Biochemist: What surface does this minibinder cover on its target, the bacterial phosphohistidine phosphatase SixA?

Target: MQQILHIVRHAHASTAEPDEDRPLSQKGERQIDRLCQALRGKSLVAPNEIWHSDLKRAIETAQQLADGLELSAPLKTVDGLRPFDDPIAAAEIVDDSTHDLMVVGHEPNLSSLAAHLITGMQTLECVVFQKASILCLKRLKVGPQATPWQIEWHLHHRLFK

Starting binder: SPVYERMKEYLRRQKPRFLAFIKKKLPDADAAEVDYYFNAILSFLDFVAANGIDIYNGDQSPLTKFRRLLRKILLEFLAEVT

Structure prediction before any mutation:
């Protein structure tokens, strides 16, 4: 069966202490609004679940995307999506899944995660995640057999200024 | 913990970007001094792994002041790039 994965780097965040409580800035909110205006009604983003790190900026990015795209997918905090978490742990959870997902996280974790999923080598960074960008990966999975994850598209909010 | 080892590896891979950031924060520093601060921040991560990232603000010692500067530079860089 075909499986779609969206990998999202959180939007611009304001300063605050402690780091885990840094909210999205007004700039970050506008970045997400641009993405939502561009993607709404196109059926390009329809995950069954939205996974995010426990950091406020990732939670708010996930929530604002879900609201702006009118997604009914449940939001879940998932371990392994913090900036310096082990990307292989997150990759294993993604690889074990059988439905469409959105994952919201941070650099450098997301670049290593994407490299692992696409190439099998987390150090072969092949994707640049700007803040408020969305990478779409696709694979075919039949039981334990799967194709590599392949890039379907990669979008940044500035394309829609 | 493995988190701080991954941070150090990331900083090494991003060394040109981080040196430029240090120079921006310390514009009077020459190339040798900028490289010194880069390595000092790597060593600071070993200190944080043992002692935590919080530094007592009431202590006015030169070492504590230096560690507060290293923490400030590091956290500002990480906020920009992560």
């Amino acid at each position: 069966m075909q499986q779609i994965l969206h990998i999202v780097r959180h939007a611009h965040a304001s300063t605050a202490e402690p780091d885990e409580d840094r909210p999205l800035s007004q700039k970050g909110e506008r970045q997400i609004d641009r993405l939502c205006q561009a993607l709404r009604g196109k059926s390009l983003v329809a995950p069954n679940e939205i996974w995010h790190s426990d950091l406020k900026r990732a939670i708010e990015t996930a929530q604002q995307l879900a609201d702006g795209l009118e997604l009914s997918a449940p939001l879940k905090t998932v371990d392994g999506l913090r900036p310096f978490d082990d990307p292989i742990a997150a990759a294993e959870i993604v690889d074990d899944s059988t439905h469409d997902l959105m994952v919201v996280g941070h650099e450098p974790n997301l670049s290593s995660l994407a490299a692992h999923l696409i190439t099998g080598m987390q150090t072969l960074e092949c994707v640049v995640f700007q803040k408020a960008s969305i990478l779409c990966l696709k694979r075919l999975k039949v039981g334990p057999q799967a194709t590599p994850w392949q890039i379907e598209w990669h979008l940044h909010h500035r394309l829609f200024k | 913990s493995p988190v701080y080892e991954r941070m150090k590896e990331y900083l090494r891979r991003q060394k040109p970007r981080f040196l430029a950031f240090i120079k921006k924060k310390l514009p009077d520093a020459d190339a040798a001094e900028v490289d010194y601060y880069f390595n000092a921040i790597l060593s600071f991560l070993d200190f944080v792994a043992a002692n935590g990232i919080d530094i007592y603000n009431g202590d006015q010692s030169p070492l504590t002041k230096f560690r507060r500067l290293l923490r400030k530079i590091l956290l500002e860089f990480l906020a920009e790039v992560t």

Structural biologist: It covers a basic pocket around SixA's Arg9 and His10, and a neighbouring hydrophobic patch of Pro83, Phe84 and Pro108. The binder approaches with helix 1, helix 3 and its C-terminus. Every structure and every verdict on binding here is computed, not measured.

Biochemist: With that as the baseline, what does Met7Ser/Tyr10Phe/Leu78Glu do?

Structural biologist: Met7 and Tyr10 in helix 1 and Leu78 in helix 3 all rest against the target's Phe84, with Tyr10 also reaching Pro108. The candidate is predicted to bind much worse, and has no reliable placement. A small polar serine and a charged glutamate probably make poor partners for an aromatic ring, though no change is isolated.

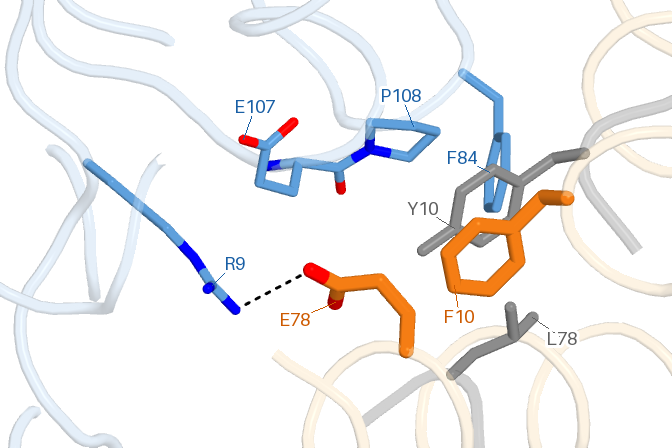
Tyr10Phe and Leu78Glu, with old side chains gray and new ones orange, near target Arg9, Phe84 and Pro108 in blue. Only one of the repeated predictions is pictured each time, with dashes for its possible hydrogen bonds; the discussion ignores those that don't recur across predictions.

Biochemist: And Arg6Lys/Ala79Lys/Thr82Val?

Structural biologist: Arg6, in helix 1, hydrogen-bonds to the backbone of SixA's Phe84 and touches Asp86. Ala79, in helix 3, grazes target Arg22 and Lys131. The terminal Thr82 bonds through its backbone to target Arg9, His10 and Glu107, and nestles against Pro83, Phe84 and Glu107. By the model, binding becomes far less likely, with no dependable complex. Lysine at 79 may be repelled by its basic neighbours, but the other changes could contribute.

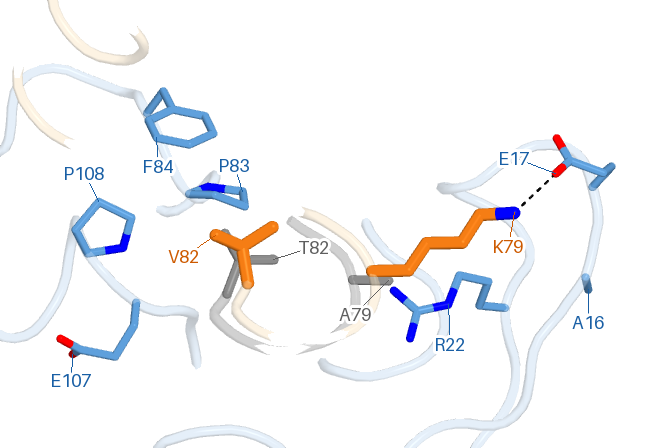
Thr82Val and Ala79Lys with target Arg22, Pro83, Phe84 and Glu107.

Biochemist: What about Arg6Leu/Arg13Leu/Ala79Leu?

Structural biologist: Besides positions 6 and 79, this alters Arg13 in helix 1, which forms a salt bridge with target Glu125. It is predicted to impair binding severely. No clear docking emerges, plausibly because leucine can reproduce neither arginine's polar bonds.

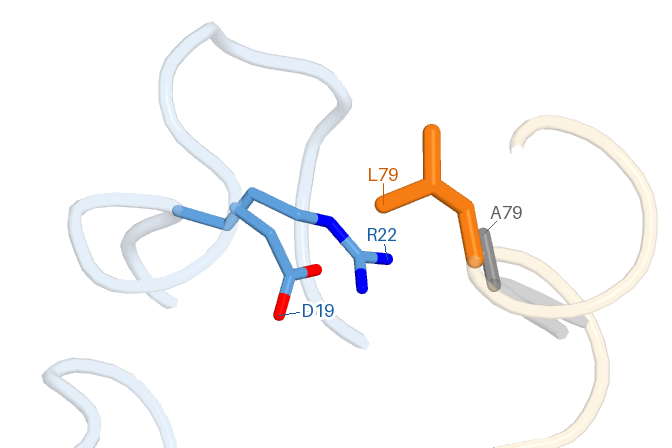
Ala79Leu beside target Asp19 and Arg22.

Biochemist: How does Arg13Gln/Thr82Val fare?

Structural biologist: It replaces the partner of target Glu125 and the threonine at the pocket, and is predicted to bind worse. Gln13 loses the bridge. Val82 keeps threonine's packing, but its backbone bonds to target His10 and His106, giving up the bonds to Arg9 and Glu107, while Ala79's backbone gains one to target Arg22. Either the lost charge pair or the shifted terminus could be responsible.

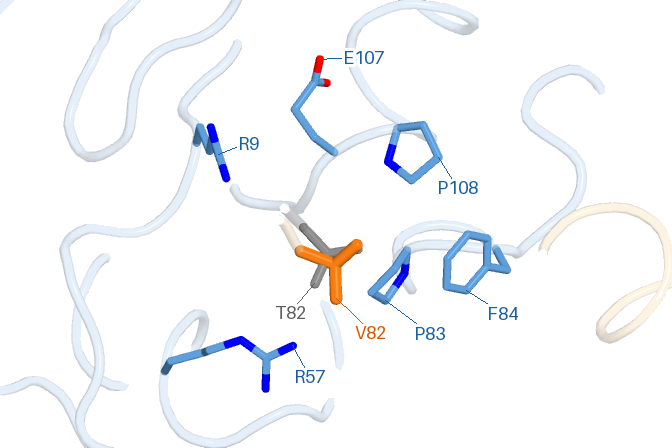
Thr82Val among target Arg9, Pro83, Phe84 and Glu107.

Biochemist: And Phe18Leu/Leu19Glu?

Structural biologist: Both sit in helix 1 without lasting contact with SixA. This candidate is predicted to bind better and becomes the baseline. The new residues don't engage the target either, so contacts don't explain the gain.

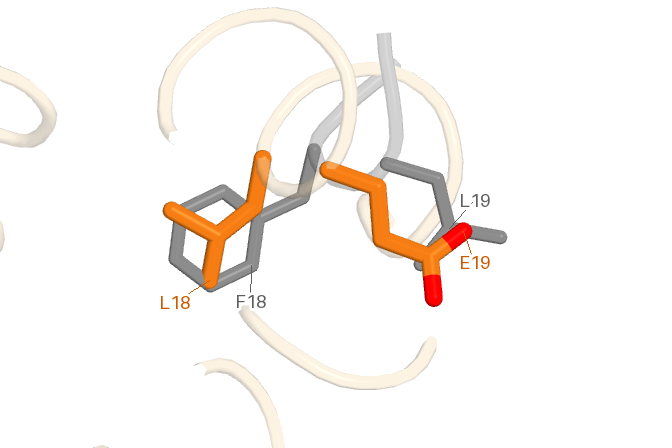
Phe18Leu and Leu19Glu, with no target residue near enough to draw.

Biochemist: What does Pro2Gly/Gln60Pro do on that baseline?

Structural biologist: Pro2, early in helix 1, and Gln60, in a loop, have no stable target partners. Predicted binding is about the same, so the baseline stays. Their replacements also stay clear of SixA, and these spots seem to tolerate altered backbone flexibility.

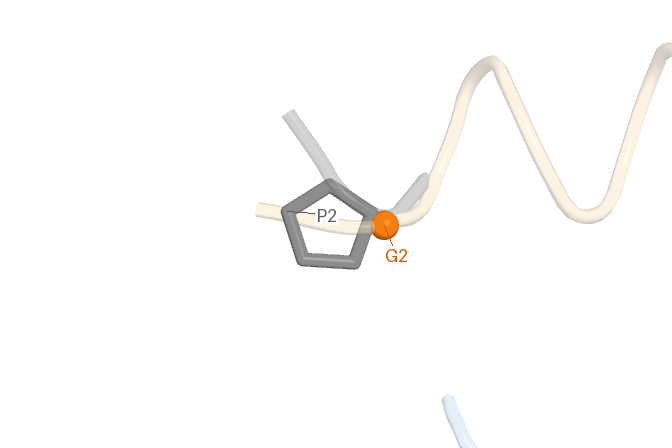
Pro2Gly, with no target residue in range.

Biochemist: And Arg6Ile/Thr82Tyr?

Structural biologist: Arg6 here bonds to the backbone of target Phe84 and lies against Asp85 and Asp86, while Thr82 sits at the pocket. The model makes this candidate much less likely to bind, and cannot place it with confidence. Isoleucine has no side-chain hydrogen-bond donor, and tyrosine may be too bulky for the pocket.

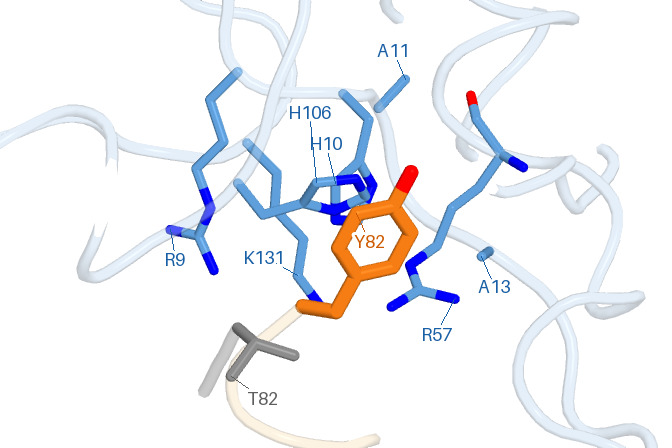
Thr82Tyr laid onto the baseline's pose, near target Arg9, His10, Arg57 and His106.

Biochemist: What about Val48Ala/Pro62Gly/Arg68Lys?

Structural biologist: These lie in helix 2, the following loop and helix 3, and none steadily touches SixA. Together they are predicted to improve binding, and all three are carried forward. The new residues remain off the interface, but the binder's Tyr56 now leans on target Asp19, and its Asn57 hydrogen-bonds to target Glu20. The changes may let that loop settle closer, though none can be credited alone.

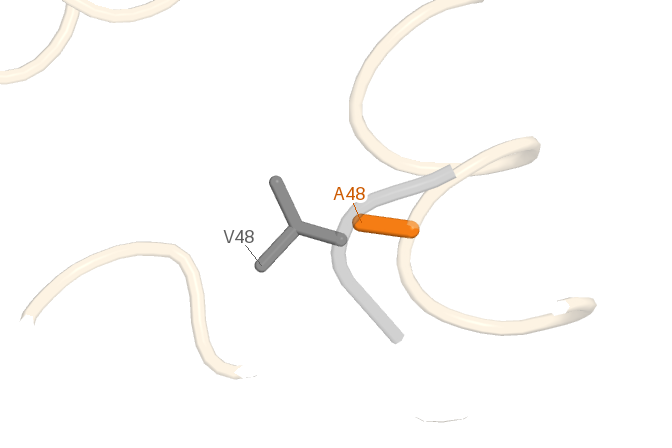
Val48Ala, with no target residue close enough to show.

Biochemist: How about Arg6Ile/Met7Val?

Structural biologist: Both original residues engage target Phe84, Arg6 by hydrogen bonding and Met7 by packing. Binding is predicted to be far worse. Ile6 and Val7 both touch Phe84, and Ala79's backbone gains a bond to target Lys131, but arginine's hydrogen bond and Asp86 contact are gone. Hydrophobic contact alone seems insufficient, and beta-branched residues may also destabilize the helix.

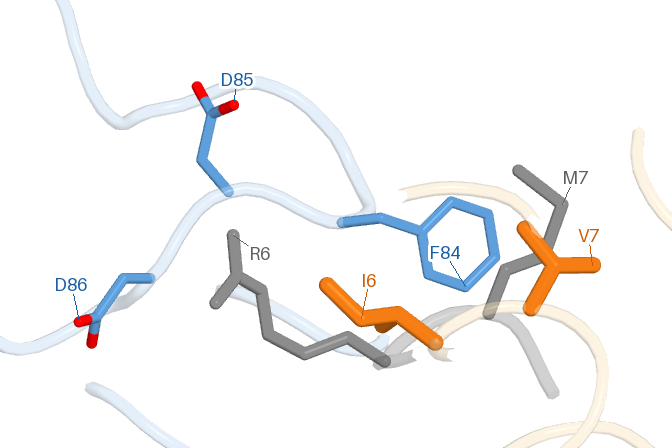
Arg6Ile and Met7Val against target Phe84, Asp85 and Asp86.

Biochemist: And Val3Gln/Tyr10Val/Val81Asp?

Structural biologist: Val3 in helix 1 brushes target Phe84, Tyr10 covers Phe84 and Pro108, and Val81, ending helix 3, bonds through its backbone to target Arg9. The set is predicted to impair binding greatly, leaving no trustworthy pose. One possible cause is that valine is too short to cover the patch as tyrosine does.

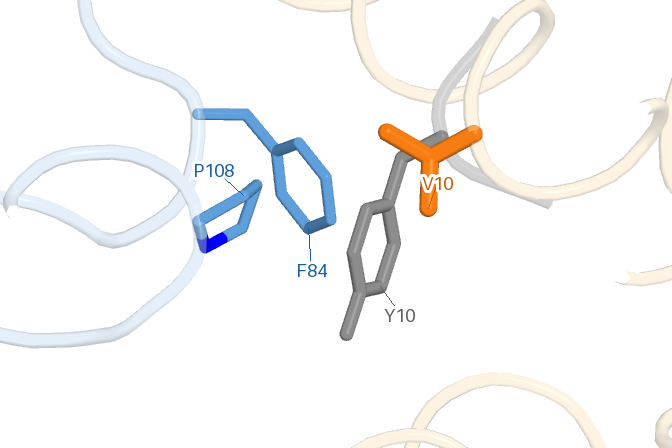
Tyr10Val beside target Phe84 and Pro108.

Biochemist: What happens with Asp35Glu/Gly62Pro?

Structural biologist: Neither Asp35 in helix 2 nor Gly62 in the loop holds on to SixA. The candidate is about as likely to bind, by the model, and isn't kept. The new residues make no steady contacts, though Arg13 regains the bridge to target Glu125, which the baseline lacks. That suggests neither this bridge nor glycine at 62 is decisive.

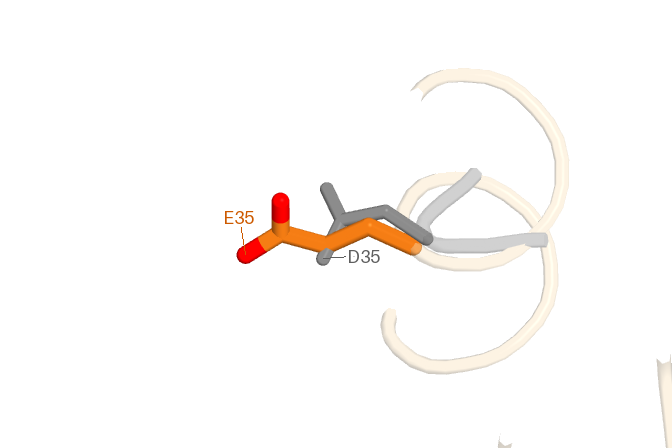
Asp35Glu, with no target residue nearby.

Biochemist: And Arg6Trp/Thr82Leu?

Structural biologist: Arg6 holds the backbone of target Phe84, and in this baseline Thr82's backbone bonds to target Arg9 and Glu107. The candidate is predicted to bind much worse, with no convincing arrangement on SixA. Both polar sites probably accommodate larger hydrophobic groups poorly.

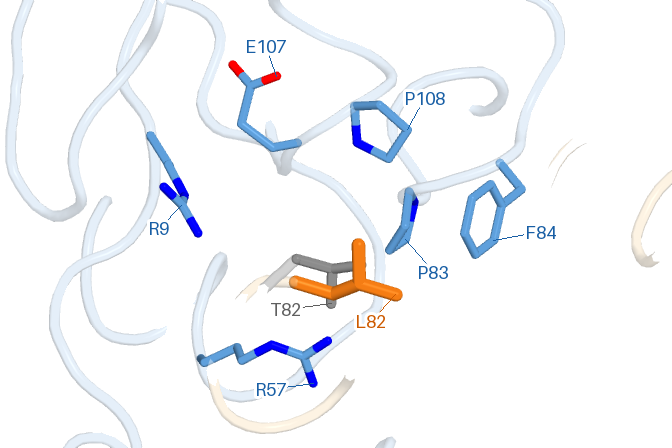
Thr82Leu with target Arg9, Pro83, Phe84 and Glu107.

Biochemist: What of Arg6Val/Thr82Asn?

Structural biologist: The same contacts with target Phe84 and the pocket are at stake, and the model finds binding far less likely. Val6 touches Phe84 without the hydrogen bond. Asn82's backbone switches to target His10 and Arg57, and threonine's packing is lost. Arg13's bridge to target Glu125 returns, but apparently cannot compensate.

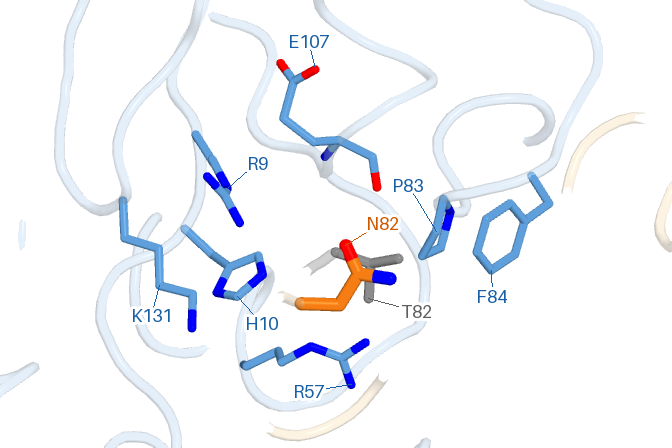
Thr82Asn among target Arg9, His10, Arg57 and Glu107.

Biochemist: And Leu78Ile/Ala79Gly/Val81Lys?

Structural biologist: At the end of helix 3, Leu78 meets target Phe84, Ala79 skims Arg22 and Lys131, and Val81's backbone bonds to Arg9. These changes are predicted to impair binding sharply, and the binder's position becomes uncertain. Glycine may fray the helix, while lysine brings positive charge toward an already basic site.

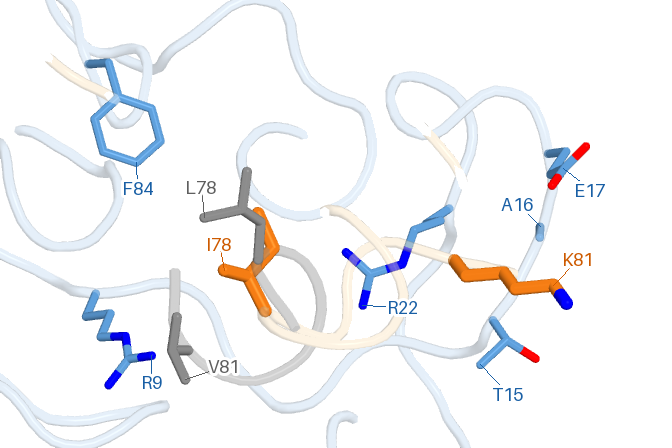
Leu78Ile and Val81Lys laid onto the baseline's pose, near target Arg9, Arg22 and Phe84.

Biochemist: How does Arg6Lys/Leu63Ala compare?

Structural biologist: Arg6 contacts target Phe84 and Asp86, whereas the loop residue Leu63 has no regular partner on SixA. This one is predicted to bind worse. Lys6 lies along target Phe84, Asp85 and Asp86 but misses the backbone hydrogen bond. Charge alone seems not to replace arginine's guanidinium group, although Leu63Ala may matter too.

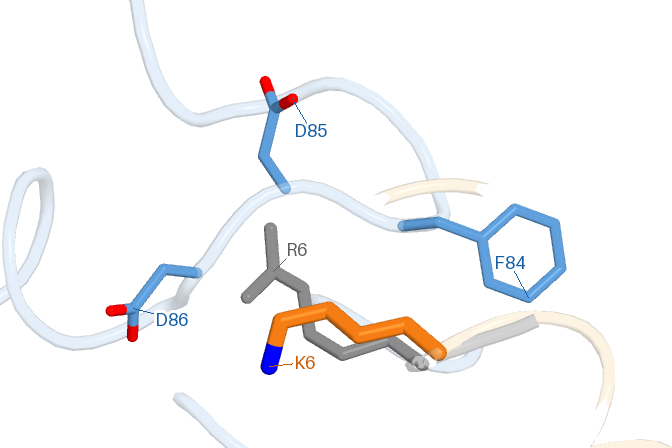
Arg6Lys beside target Phe84, Asp85 and Asp86.

Biochemist: And Arg6His/Thr82Asp?

Structural biologist: Arg6 supplies that hydrogen bond, and Thr82 fits against target Pro83, Phe84 and Glu107. By the model, the candidate is much less likely to bind. Yet His6 keeps the bond, and Asp82 forms salt bridges with target Arg9 and Arg57 and hydrogen bonds with His10 and His106. It abandons threonine's packing and the Glu107 backbone bond, however, so perhaps the seating of the terminus matters more than added charge pairs.

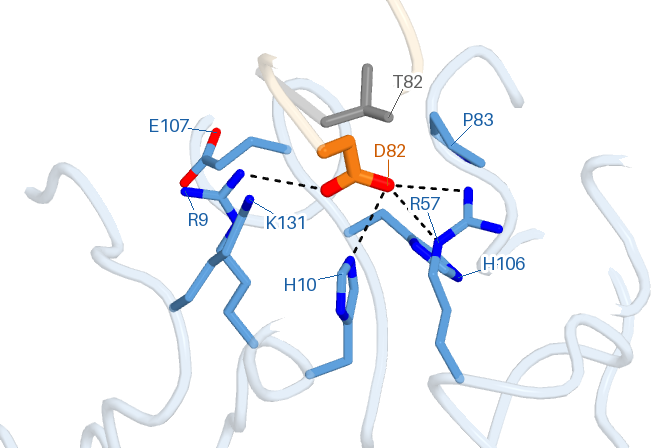
Thr82Asp among target Arg9, His10, Arg57 and His106.

Biochemist: What about Arg6Lys/Asn57Leu?

Structural biologist: Arg6 bonds to target Phe84, and Asn57, in the loop, to target Glu20. Replacing them is predicted to impair binding. Lys6 again touches Phe84, Asp85 and Asp86 without hydrogen bonding, and Leu57 lets go of SixA. Either missing bond could account for the drop.

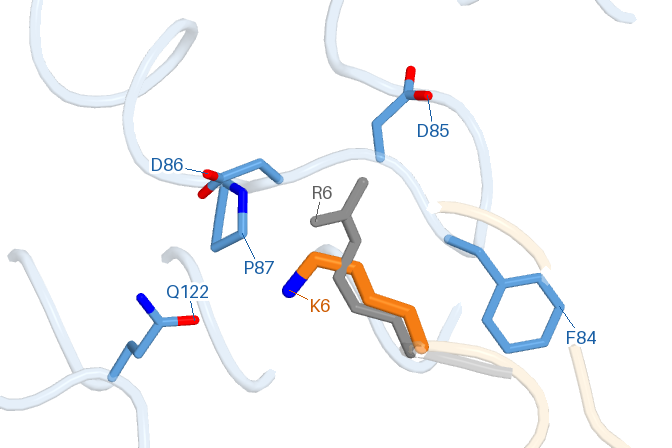
Arg6Lys with target Phe84, Asp85, Asp86 and Pro87.

Biochemist: And Asn57Leu/Thr82Leu?

Structural biologist: Asn57 links to target Glu20, and Thr82 to Arg9 and Glu107. This candidate is predicted to bind far worse. Leu57 disengages, while Leu82 still touches target Pro83 and Phe84 but trades threonine's backbone bonds for one to His10. The binder's Leu78 also comes off Phe84, although Arg13 recovers its salt bridge. The larger terminal side chain may displace the end of helix 3.

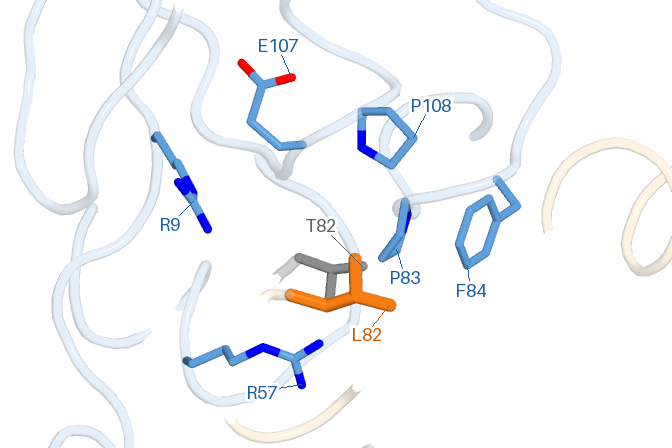
Thr82Leu near target Arg9, Pro83, Phe84 and Glu107.

Biochemist: Which design comes out best overall?

Structural biologist: The one carrying Phe18Leu/Leu19Glu and Val48Ala/Pro62Gly/Arg68Lys. It is predicted to bind far better than the start, with a confidently modelled interface, though none of those residues steadily contacts SixA.

Final binder: SPVYERMKEYLRRQKPRLEAFIKKKLPDADAAEVDYYFNAILSFLDFAAANGIDIYNGDQSGLTKFRKLLRKILLEFLAEVT

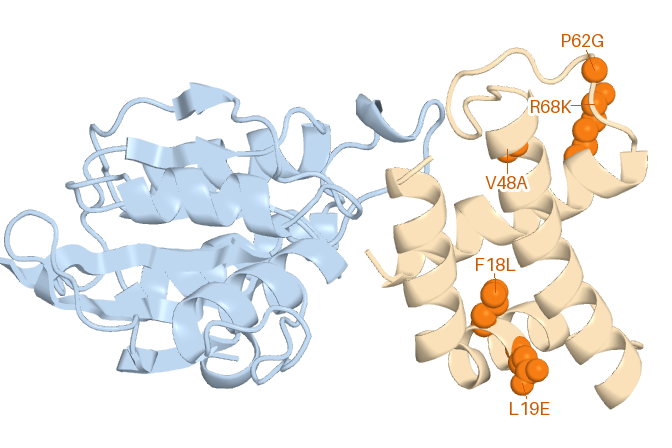
The final complex, with SixA pale blue, the binder pale orange and side chains that differ from the start as orange spheres.

Biochemist: So what does this target want from a binder?

Structural biologist: The predictions favor surrounding SixA's Phe84 with sizeable hydrophobic side chains, here Met7, Tyr10 and Leu78, while Arg6 hydrogen-bonds to its backbone. They favor a tail in which the backbones of Glu80, Val81 and Thr82 meet target Lys131, Arg9 and Glu107, with compact threonine tucked against Pro83 and Phe84. An aromatic Tyr56 and a polar Asn57 extend the interface to target Asp19 and Glu20, whereas Arg13's salt bridge appears optional.

Because the changes come in groups, individual roles remain inferences. Still, every candidate replacing Arg6 or Thr82 is predicted to bind worse, even with similar residues or extra salt bridges. The predictions also argue against small or charged replacements in the hydrophobic cluster, and against lysines near the basic pocket. They favor keeping those contacts intact and varying the scaffold behind them.